The site on UPF0280 protein MTH_727, from Methanobacteriales, poses a mixed chemical problem: a binder must cover hydrophobic side chains spread over strands, helices and loops while accommodating exposed backbone and charged neighbours. The starting minibinder, 94 residues long, pairs a short strand with the target and lays its first helix across the site, with its third helix at one end. All structures and binding outcomes here are computed; none comes from experiment.

Target sequence: MIPSDVSFNVLESWCGTMERIVIGETRINLRTELRNHGLSGFVLGERMKLMDYIRRNPEFLTSLEPIVVSEGPLIVRMMSRASRKAEVGPMASVAGTISQLSLMHLMGKGSRCSIIDNGGDIALVNNRKITVGLYAGSSSLSGTVGFLLKPGGPRGVCTSSGTVGHSISFGRADSVTVFASEASTADALATSIANSANGPDDISAVENALERADDFREHFRGVMVVVGEHAGTVGRIPRLVMTDRKAVLGDLWDEV

Starting binder: HHRKIIKVKDLIQIVFHELYAMLIQEIVDRDFDYVARSKNQELKRVFGQVQASLAEYQDAIAQEASLETLDELHEKLDGLMKEYLRLLKEDKAQ

Here is the predicted structure of the unmutated complex.
């Protein structure tokens, strides 16, 4: 069982030992081959830029609709652009944008294998296969399967299970996972798609979420939606693997 | 536009079969040369049965055979693997 105060969407990695970075409400699990990477100070600086902008433009914090920003710190412009793609408020992309900026920082220092997991919103570059665990709340998928990610350039894997405003009576997703070239975009899309996972039953909720995902096909590689005992996909999903090889082999494990 | 919806339990079973086949292939690859050089004819015979059963199982997975079919092929391969590993252990102990 994964503790509730720690995100372990990345279950296996060799890029480095896992470091936990806590800055206010931002909780990042980091794996990188870099030493003295300065990520904690970098993230603090980015958060300060965002808070300063919000103080001067309070609607940026509260809007549930896109806001166009032509001038401002990079974090704000990235959040604005990502949220516009997904037709959501700019704060919907904050976690993914922080992950993406963190990855850019590490890659700027020469990293070729870094994984930044900000509360389930992952930005990564990897030169070896890694497994990202699927988390879907109380679903039997949680901790059972993961996504096998082949070596590749920078991209995002972001997960959301939210609603817009007040809760809708049923049909809320246990998770929406989006695979995209940018973590900021993936995060905003996951929120937008999760907001559409409504309906009278689990299948309808999945169908509505997948229908919403289709509106955004040009912005993602793949989407996976989990509601109760049903899962749905659009686009290309990384290969799924079981997280426990011992359980898969069963009795054979002791003999190999 | 290409949407797929599946029951969670069925997805887990499909992923199970895919990983099981991959792990058995790794064992077959690991032991190939040892068995090829062994003079133990029973070991070689059962290893051949494992290879044939694995190929059948992999083909069924690739053709998206029913979970009932995959379960049957898994049970067959698992039984052969247990026999193979028993014979392998005995062969190495001599």
């Amino acid at each position: 069982m994964i503790p509730s105060d720690v995100s372990f969407n990345v279950l296996e990695s060799w890029c480095g030992t896992m470091e936990r970075i806590v800055i206010g409400e931002t909780r990042i699990n980091l794996r990188t081959e870099l030493r003295n990477h300065g990520l904690s100070g970098f993230v603090l600086g980015e958060r300060m830029k965002l808070m300063d902008y919000i103080r001067r433009n309070p609607e940026f914090l509260t809007s549930l609709e896109p806001i166009v920003v032509s001038e401002g710190p990079l974090i704000v412009r990235m959040m604005s652009r990502a949220s516009r793609k997904a037709e959501v408020g700019p704060m919907a992309s904050v976690a993914g944008t922080i992950s993406q900026l963190s990855l850019m920082h590490l890659m700027g220092k020469g990293s070729r294998c870094s994984i930044i997991d900000n509360g389930g919103d992952i930005a990564l570059v990897n030169n070896r296969k890694i497994t990202v665990g699927l988390y879907a709340g109380s679903s039997s998928l949680s901790g059972t399967v993961g996504f096998l990610l082949k070596p590749g350039g920078p991209r995002g894997v972001c997960t959301s299970s939210g609603t817009v405003g007040h809760s809708i009576s049923f049909g809320r997703a246990d998770s929406v996972t989006v695979f995209a070239s940018e973590a900021s975009t993936a995060d905003a899309l996951a929120t937008s798609i999760a907001n559409s996972a409504n309906g009278p039953d689990d299948i309808s909720a999945v169908e509505n979420a997948l229908e919403r995902a289709d509106d955004f096909r040009e912005h993602f590689r793949g989407v996976m939606v989990v509601v109760g005992e049903h899962a749905g996909t659009v686009g290309r999903i990384p290969r799924l693997v079981m997280t426990d090889r011992k359980a898969v082999l069963g009795d054979l494990w002791d003999e190999v | 536009h290409h949407r797929k919806i599946i029951k969670v339990k069925d997805l887990i079973q499909i992923v199970f079969h895919e990983l099981y086949a991959m792990l058995i292939q790794e064992i077959v690859d690991r032991d190939f040369d040892y068995v090829a050089r062994s003079k133990n004819q029973e070991l070689k015979r059962v290893f051949g049965q494992v290879q044939a059963s694995l190929a059948e199982y992999q083909d069924a997975i690739a053709q998206e055979a029913s979970l009932e079919t995959l379960d049957e092929l898994h049970e067959k391969l698992d039984g052969l693997m247990k026999e193979y590993l028993r014979l392998l252990k005995e062969d190495k102990a001599q």

Residues numbered above 100 belong to the target, and the rest to the binder unless otherwise stated.

With tyrosine in place of Phe16 and valine in place of Leu19, the first design comes out ahead in the prediction. Both positions lie on the first helix. Tyr16 keeps the contact with Val248 and adds a hydrogen bond to its backbone, while the smaller Val19 retains Met242 and Val248 and also reaches Val241. Either mutation could be responsible, and both enter the working design.

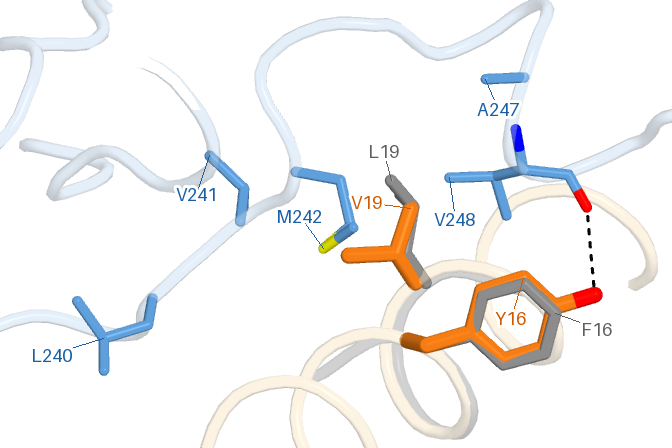
Tyrosine in place of Phe16 and valine in place of Leu19 near Val241, Met242 and Val248, with old side chains gray, new ones orange and target residues blue. Here and below, any dashes link polar atoms that lie close in one sampled model; the text counts only contacts that most of the models share.

Serine in place of Ile12, proline in place of Tyr16 and isoleucine in place of Leu23 make the modelled interface deteriorate sharply. The binder can no longer be placed reliably, so its new contacts are unknown. Serine removes hydrophobic bulk beside Leu141 and proline may disrupt the helix, but the three effects cannot be separated.

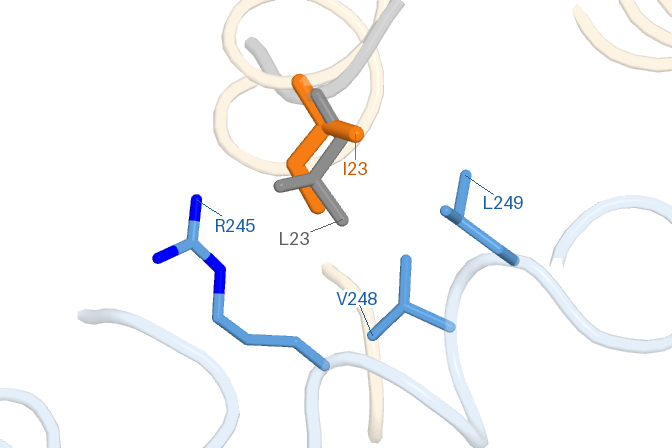
Isoleucine in place of Leu23, overlaid on the earlier design's pose beside Arg245, Val248 and Leu249.

Leucine in place of Ile27 leaves the prediction about level. Both isomers rest against Val256, suggesting that branching matters little at this point on the first helix. Ile27 stays.

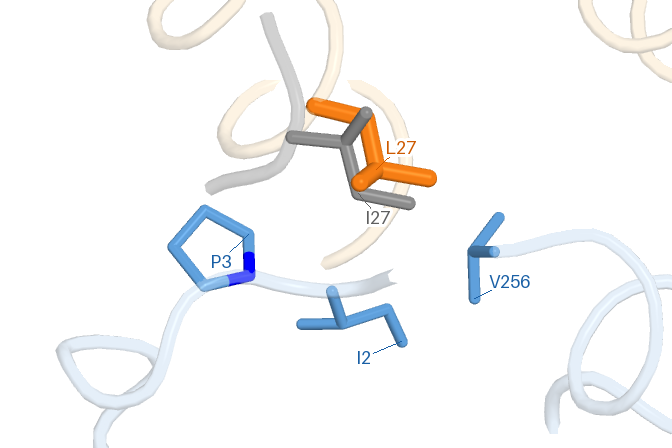
Leucine in place of Ile27, with the target's Ile2, Pro3 and Val256.

A design with isoleucine in place of Tyr16 comes out behind in the prediction. Isoleucine touches Met242 but gives up both the packing and the hydrogen bond with Val248, and Val19 loses Met242. The shorter, branched side chain probably cannot fill the space that a ring occupies.

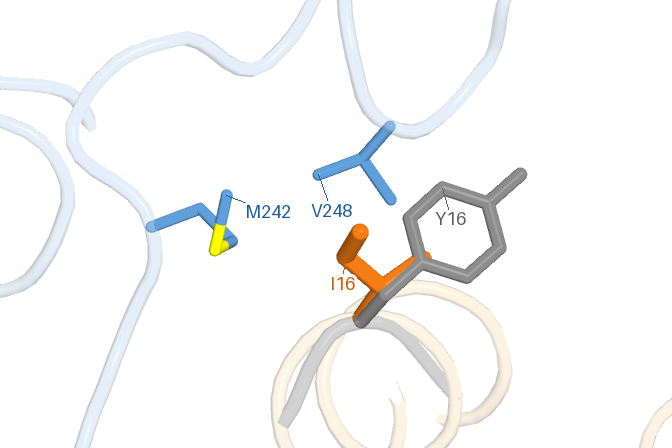
Isoleucine in place of Tyr16, next to Met242 and Val248.

Serine in place of His2, together with methionine in place of Glu18, makes no appreciable difference to the modelled interface. Position 2, in the opening loop, only grazes the target around Thr233, and position 18 only brushes Arg239, before and after. Neither mutation is kept.

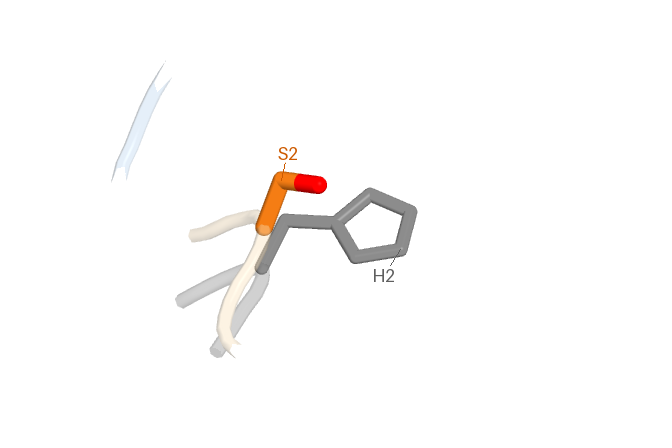
Serine in place of His2, with no target residue near enough to be drawn.

Given tyrosine in place of Leu23, glutamine in place of Glu26 and leucine in place of Ile27, the modelled interface deteriorates. Tyr23 meets the same Arg245, Val248 and Leu249 as leucine did, but neutral Gln26 forfeits a salt bridge to Arg245, and Tyr20 loses Leu249. Leu27 was harmless alone, so the bulkier ring or the lost charge is the likelier cause.

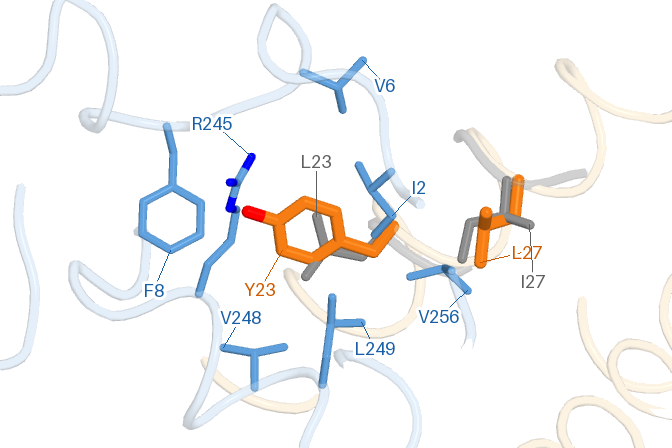
Tyrosine in place of Leu23 and leucine in place of Ile27, near Arg245, Val248, Leu249 and Val256.

Combining glutamate in place of Ile12, phenylalanine in place of Tyr20 and isoleucine in place of Thr69 puts the design behind in the prediction. Glu12 hydrogen-bonds to Ser140 and keeps Leu141, but loses Thr144. Phe20 preserves the tyrosine's contacts, and position 69, on the third helix, stays off the interface. A charge against hydrophobic Leu141 is a plausible cost, though it is not tested alone.

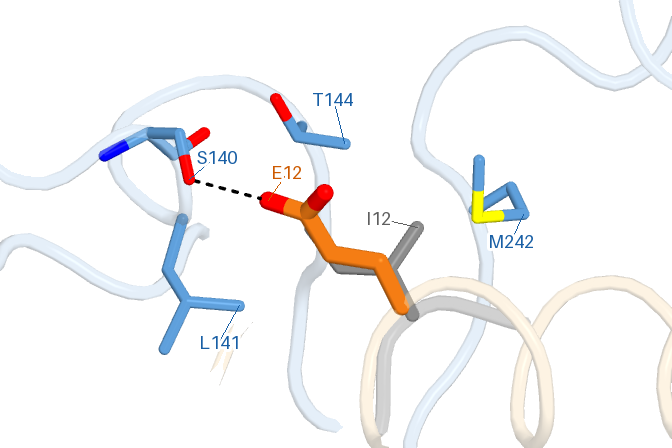
Glutamate in place of Ile12, among Ser140, Leu141, Thr144 and Met242.

With threonine in place of Val19, the modelled interface improves greatly. Threonine has nearly the shape of valine and still contacts Met242 and Val248, although not Val241, and it adds a hydrogen bond to the Met242 backbone. Ile12 and Tyr16 now also touch Met242, and Glu18 gains a backbone hydrogen bond with Arg239. The hydroxyl appears to satisfy a polar group amid hydrophobic surroundings, helping to seat the helix. Thr19 joins the working design.

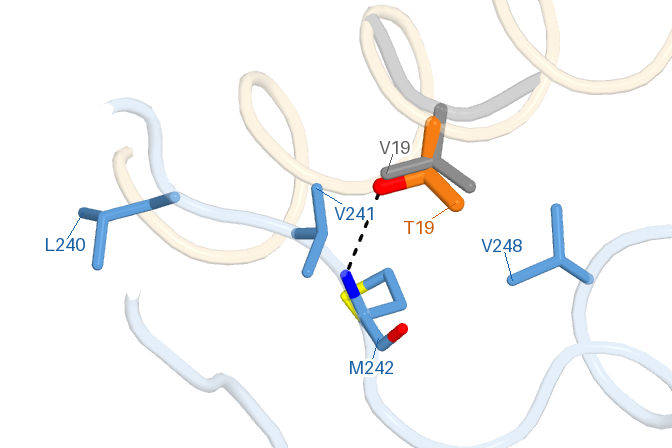
Threonine in place of Val19, beside Leu240, Val241, Met242 and Val248.

Arginine in place of Lys7 and leucine in place of Lys82 leave the design level in the prediction. Strand position 7 remains marginal to Glu229 and His230. On the third helix, Leu82 trades a salt bridge with Asp251 for packing against it and keeps Leu252, so that charge pair seems dispensable. Both lysines stay.

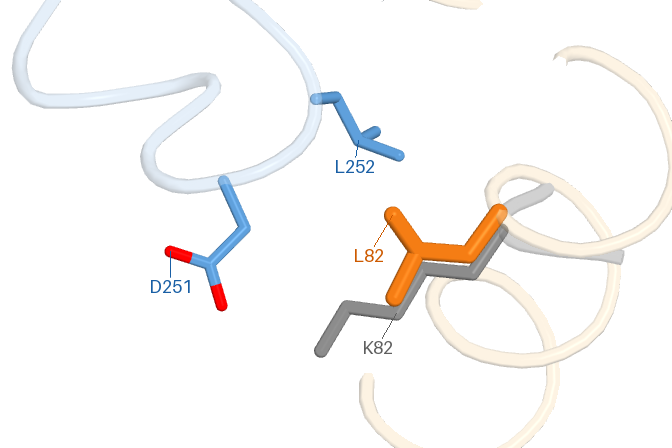
Leucine in place of Lys82, facing Asp251 and Leu252.

When the binder takes glutamate in place of Tyr16 and lysine in place of Tyr20, it comes out behind in the prediction. Glu16 retains only Met242. Lys20 takes over the hydrogen bond to the Val248 backbone but loses Leu252, and Glu18 and Met22 lose their contacts with Arg239. Charged chains probably cover this hydrophobic patch less well than rings.

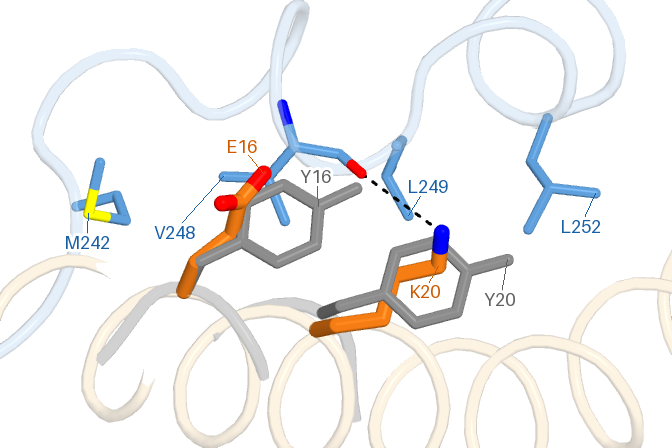
Glutamate in place of Tyr16 and lysine in place of Tyr20, with Met242, Val248, Leu249 and Leu252.

The modelled interface holds steady with aspartate in place of Glu18 and glutamine in place of Glu26. Asp18 exchanges the backbone hydrogen bond with Arg239 for a salt bridge, while Gln26 again loses the one to Arg245. These effects may cancel, or both may be small. Neither mutation is carried forward.

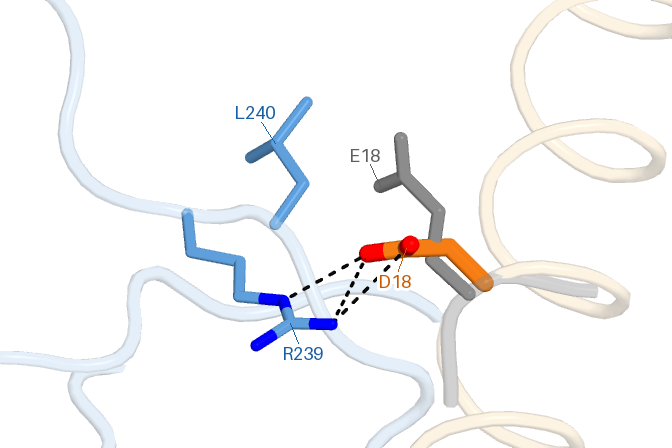
Aspartate in place of Glu18, next to Arg239 and Leu240.

Tyrosine in place of His1 and leucine in place of Ile12 also leave the prediction essentially unchanged. Tyr1 settles against Arg217, Phe220, Val234 and Gly235 and hydrogen-bonds to the Phe220 backbone, whereas histidine merely skimmed Arg217. Leu12 keeps Leu141 but swaps Ser140 and Met242 for Thr144. The added terminal contacts bring no net benefit, and the pair is dropped.

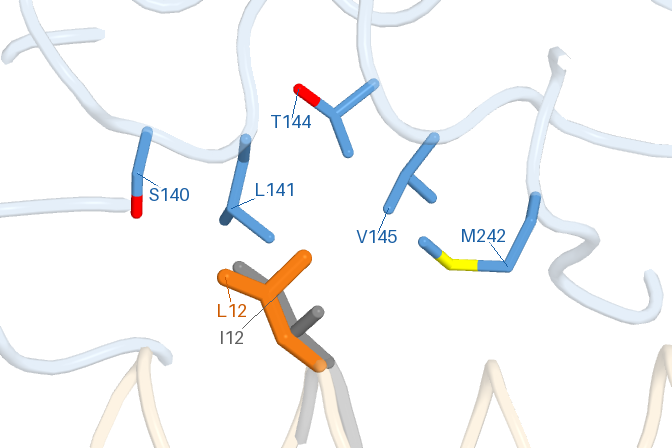
Leucine in place of Ile12, among Ser140, Leu141, Thr144, Val145 and Met242.

Phenylalanine in place of Tyr16, tyrosine in place of Leu70 and histidine in place of Asp78 bring the design out ahead in the prediction. Phe16 keeps Met242 and Val248 without the hydrogen bond, suggesting that the ring matters more than the hydroxyl. On the third helix, Tyr70 makes no lasting target contact, while His78 hydrogen-bonds to Asp251 and leans on Leu252, which aspartate hardly reached. Removing a negative charge near Asp251 may help, but no mutation is isolated. All three enter the working design.

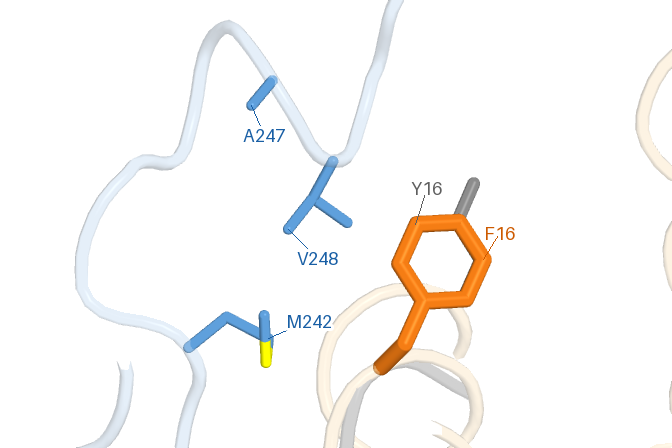
Phenylalanine in place of Tyr16, beside Met242, Ala247 and Val248.

Methionine in place of Arg3 produces no clear shift in the prediction. This loop residue loses Val234 and the salt bridge to Asp214, keeps Leu210 and gains Glu211. Nonpolar contact apparently serves about as well as the charge pair, and Arg3 stays.

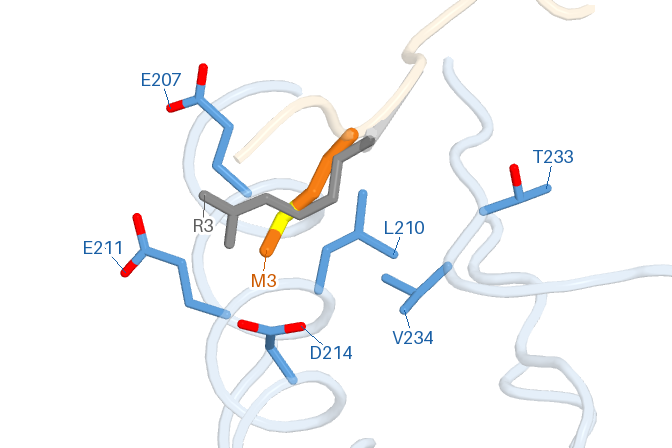
Methionine in place of Arg3, near Leu210, Glu211, Asp214 and Val234.

The best design overall differs from the start by Thr19, Tyr70 and His78, position 16 having returned to phenylalanine. It comes out far ahead of the starting binder in the prediction, with a confidently modelled interface.

Final binder: HHRKIIKVKDLIQIVFHETYAMLIQEIVDRDFDYVARSKNQELKRVFGQVQASLAEYQDAIAQEASLETYDELHEKLHGLMKEYLRLLKEDKAQ

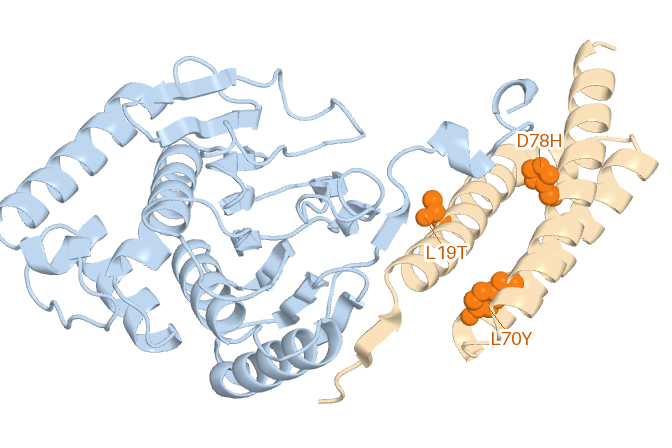
The whole final complex, with the target pale blue, the binder pale orange and side chains that differ from the start as orange spheres.

For this target, the predictions favor a largely hydrophobic first helix with one well-placed hydroxyl: threonine at position 19, bonded to the Met242 backbone. They favor aromatic rings at 16 and 20 over Val248 and its neighbours, an aliphatic residue at 12 against Leu141, and leucine at 23. The best model also relies on backbone pairing from Lys4, Ile6 and Val8, and on hydrophobic contacts from Ile5, Leu11, Val15, Met81 and Leu85, none of which was varied. Histidine at 78 suits Asp251 and Leu252, though its own contribution is uncertain, and the peripheral salt bridges look negotiable. The predictions disfavor isoleucine at 16 and, on the evidence of combined mutations only, charges at 12, 16 or 20, serine at 12, tyrosine at 23 and proline within the first helix.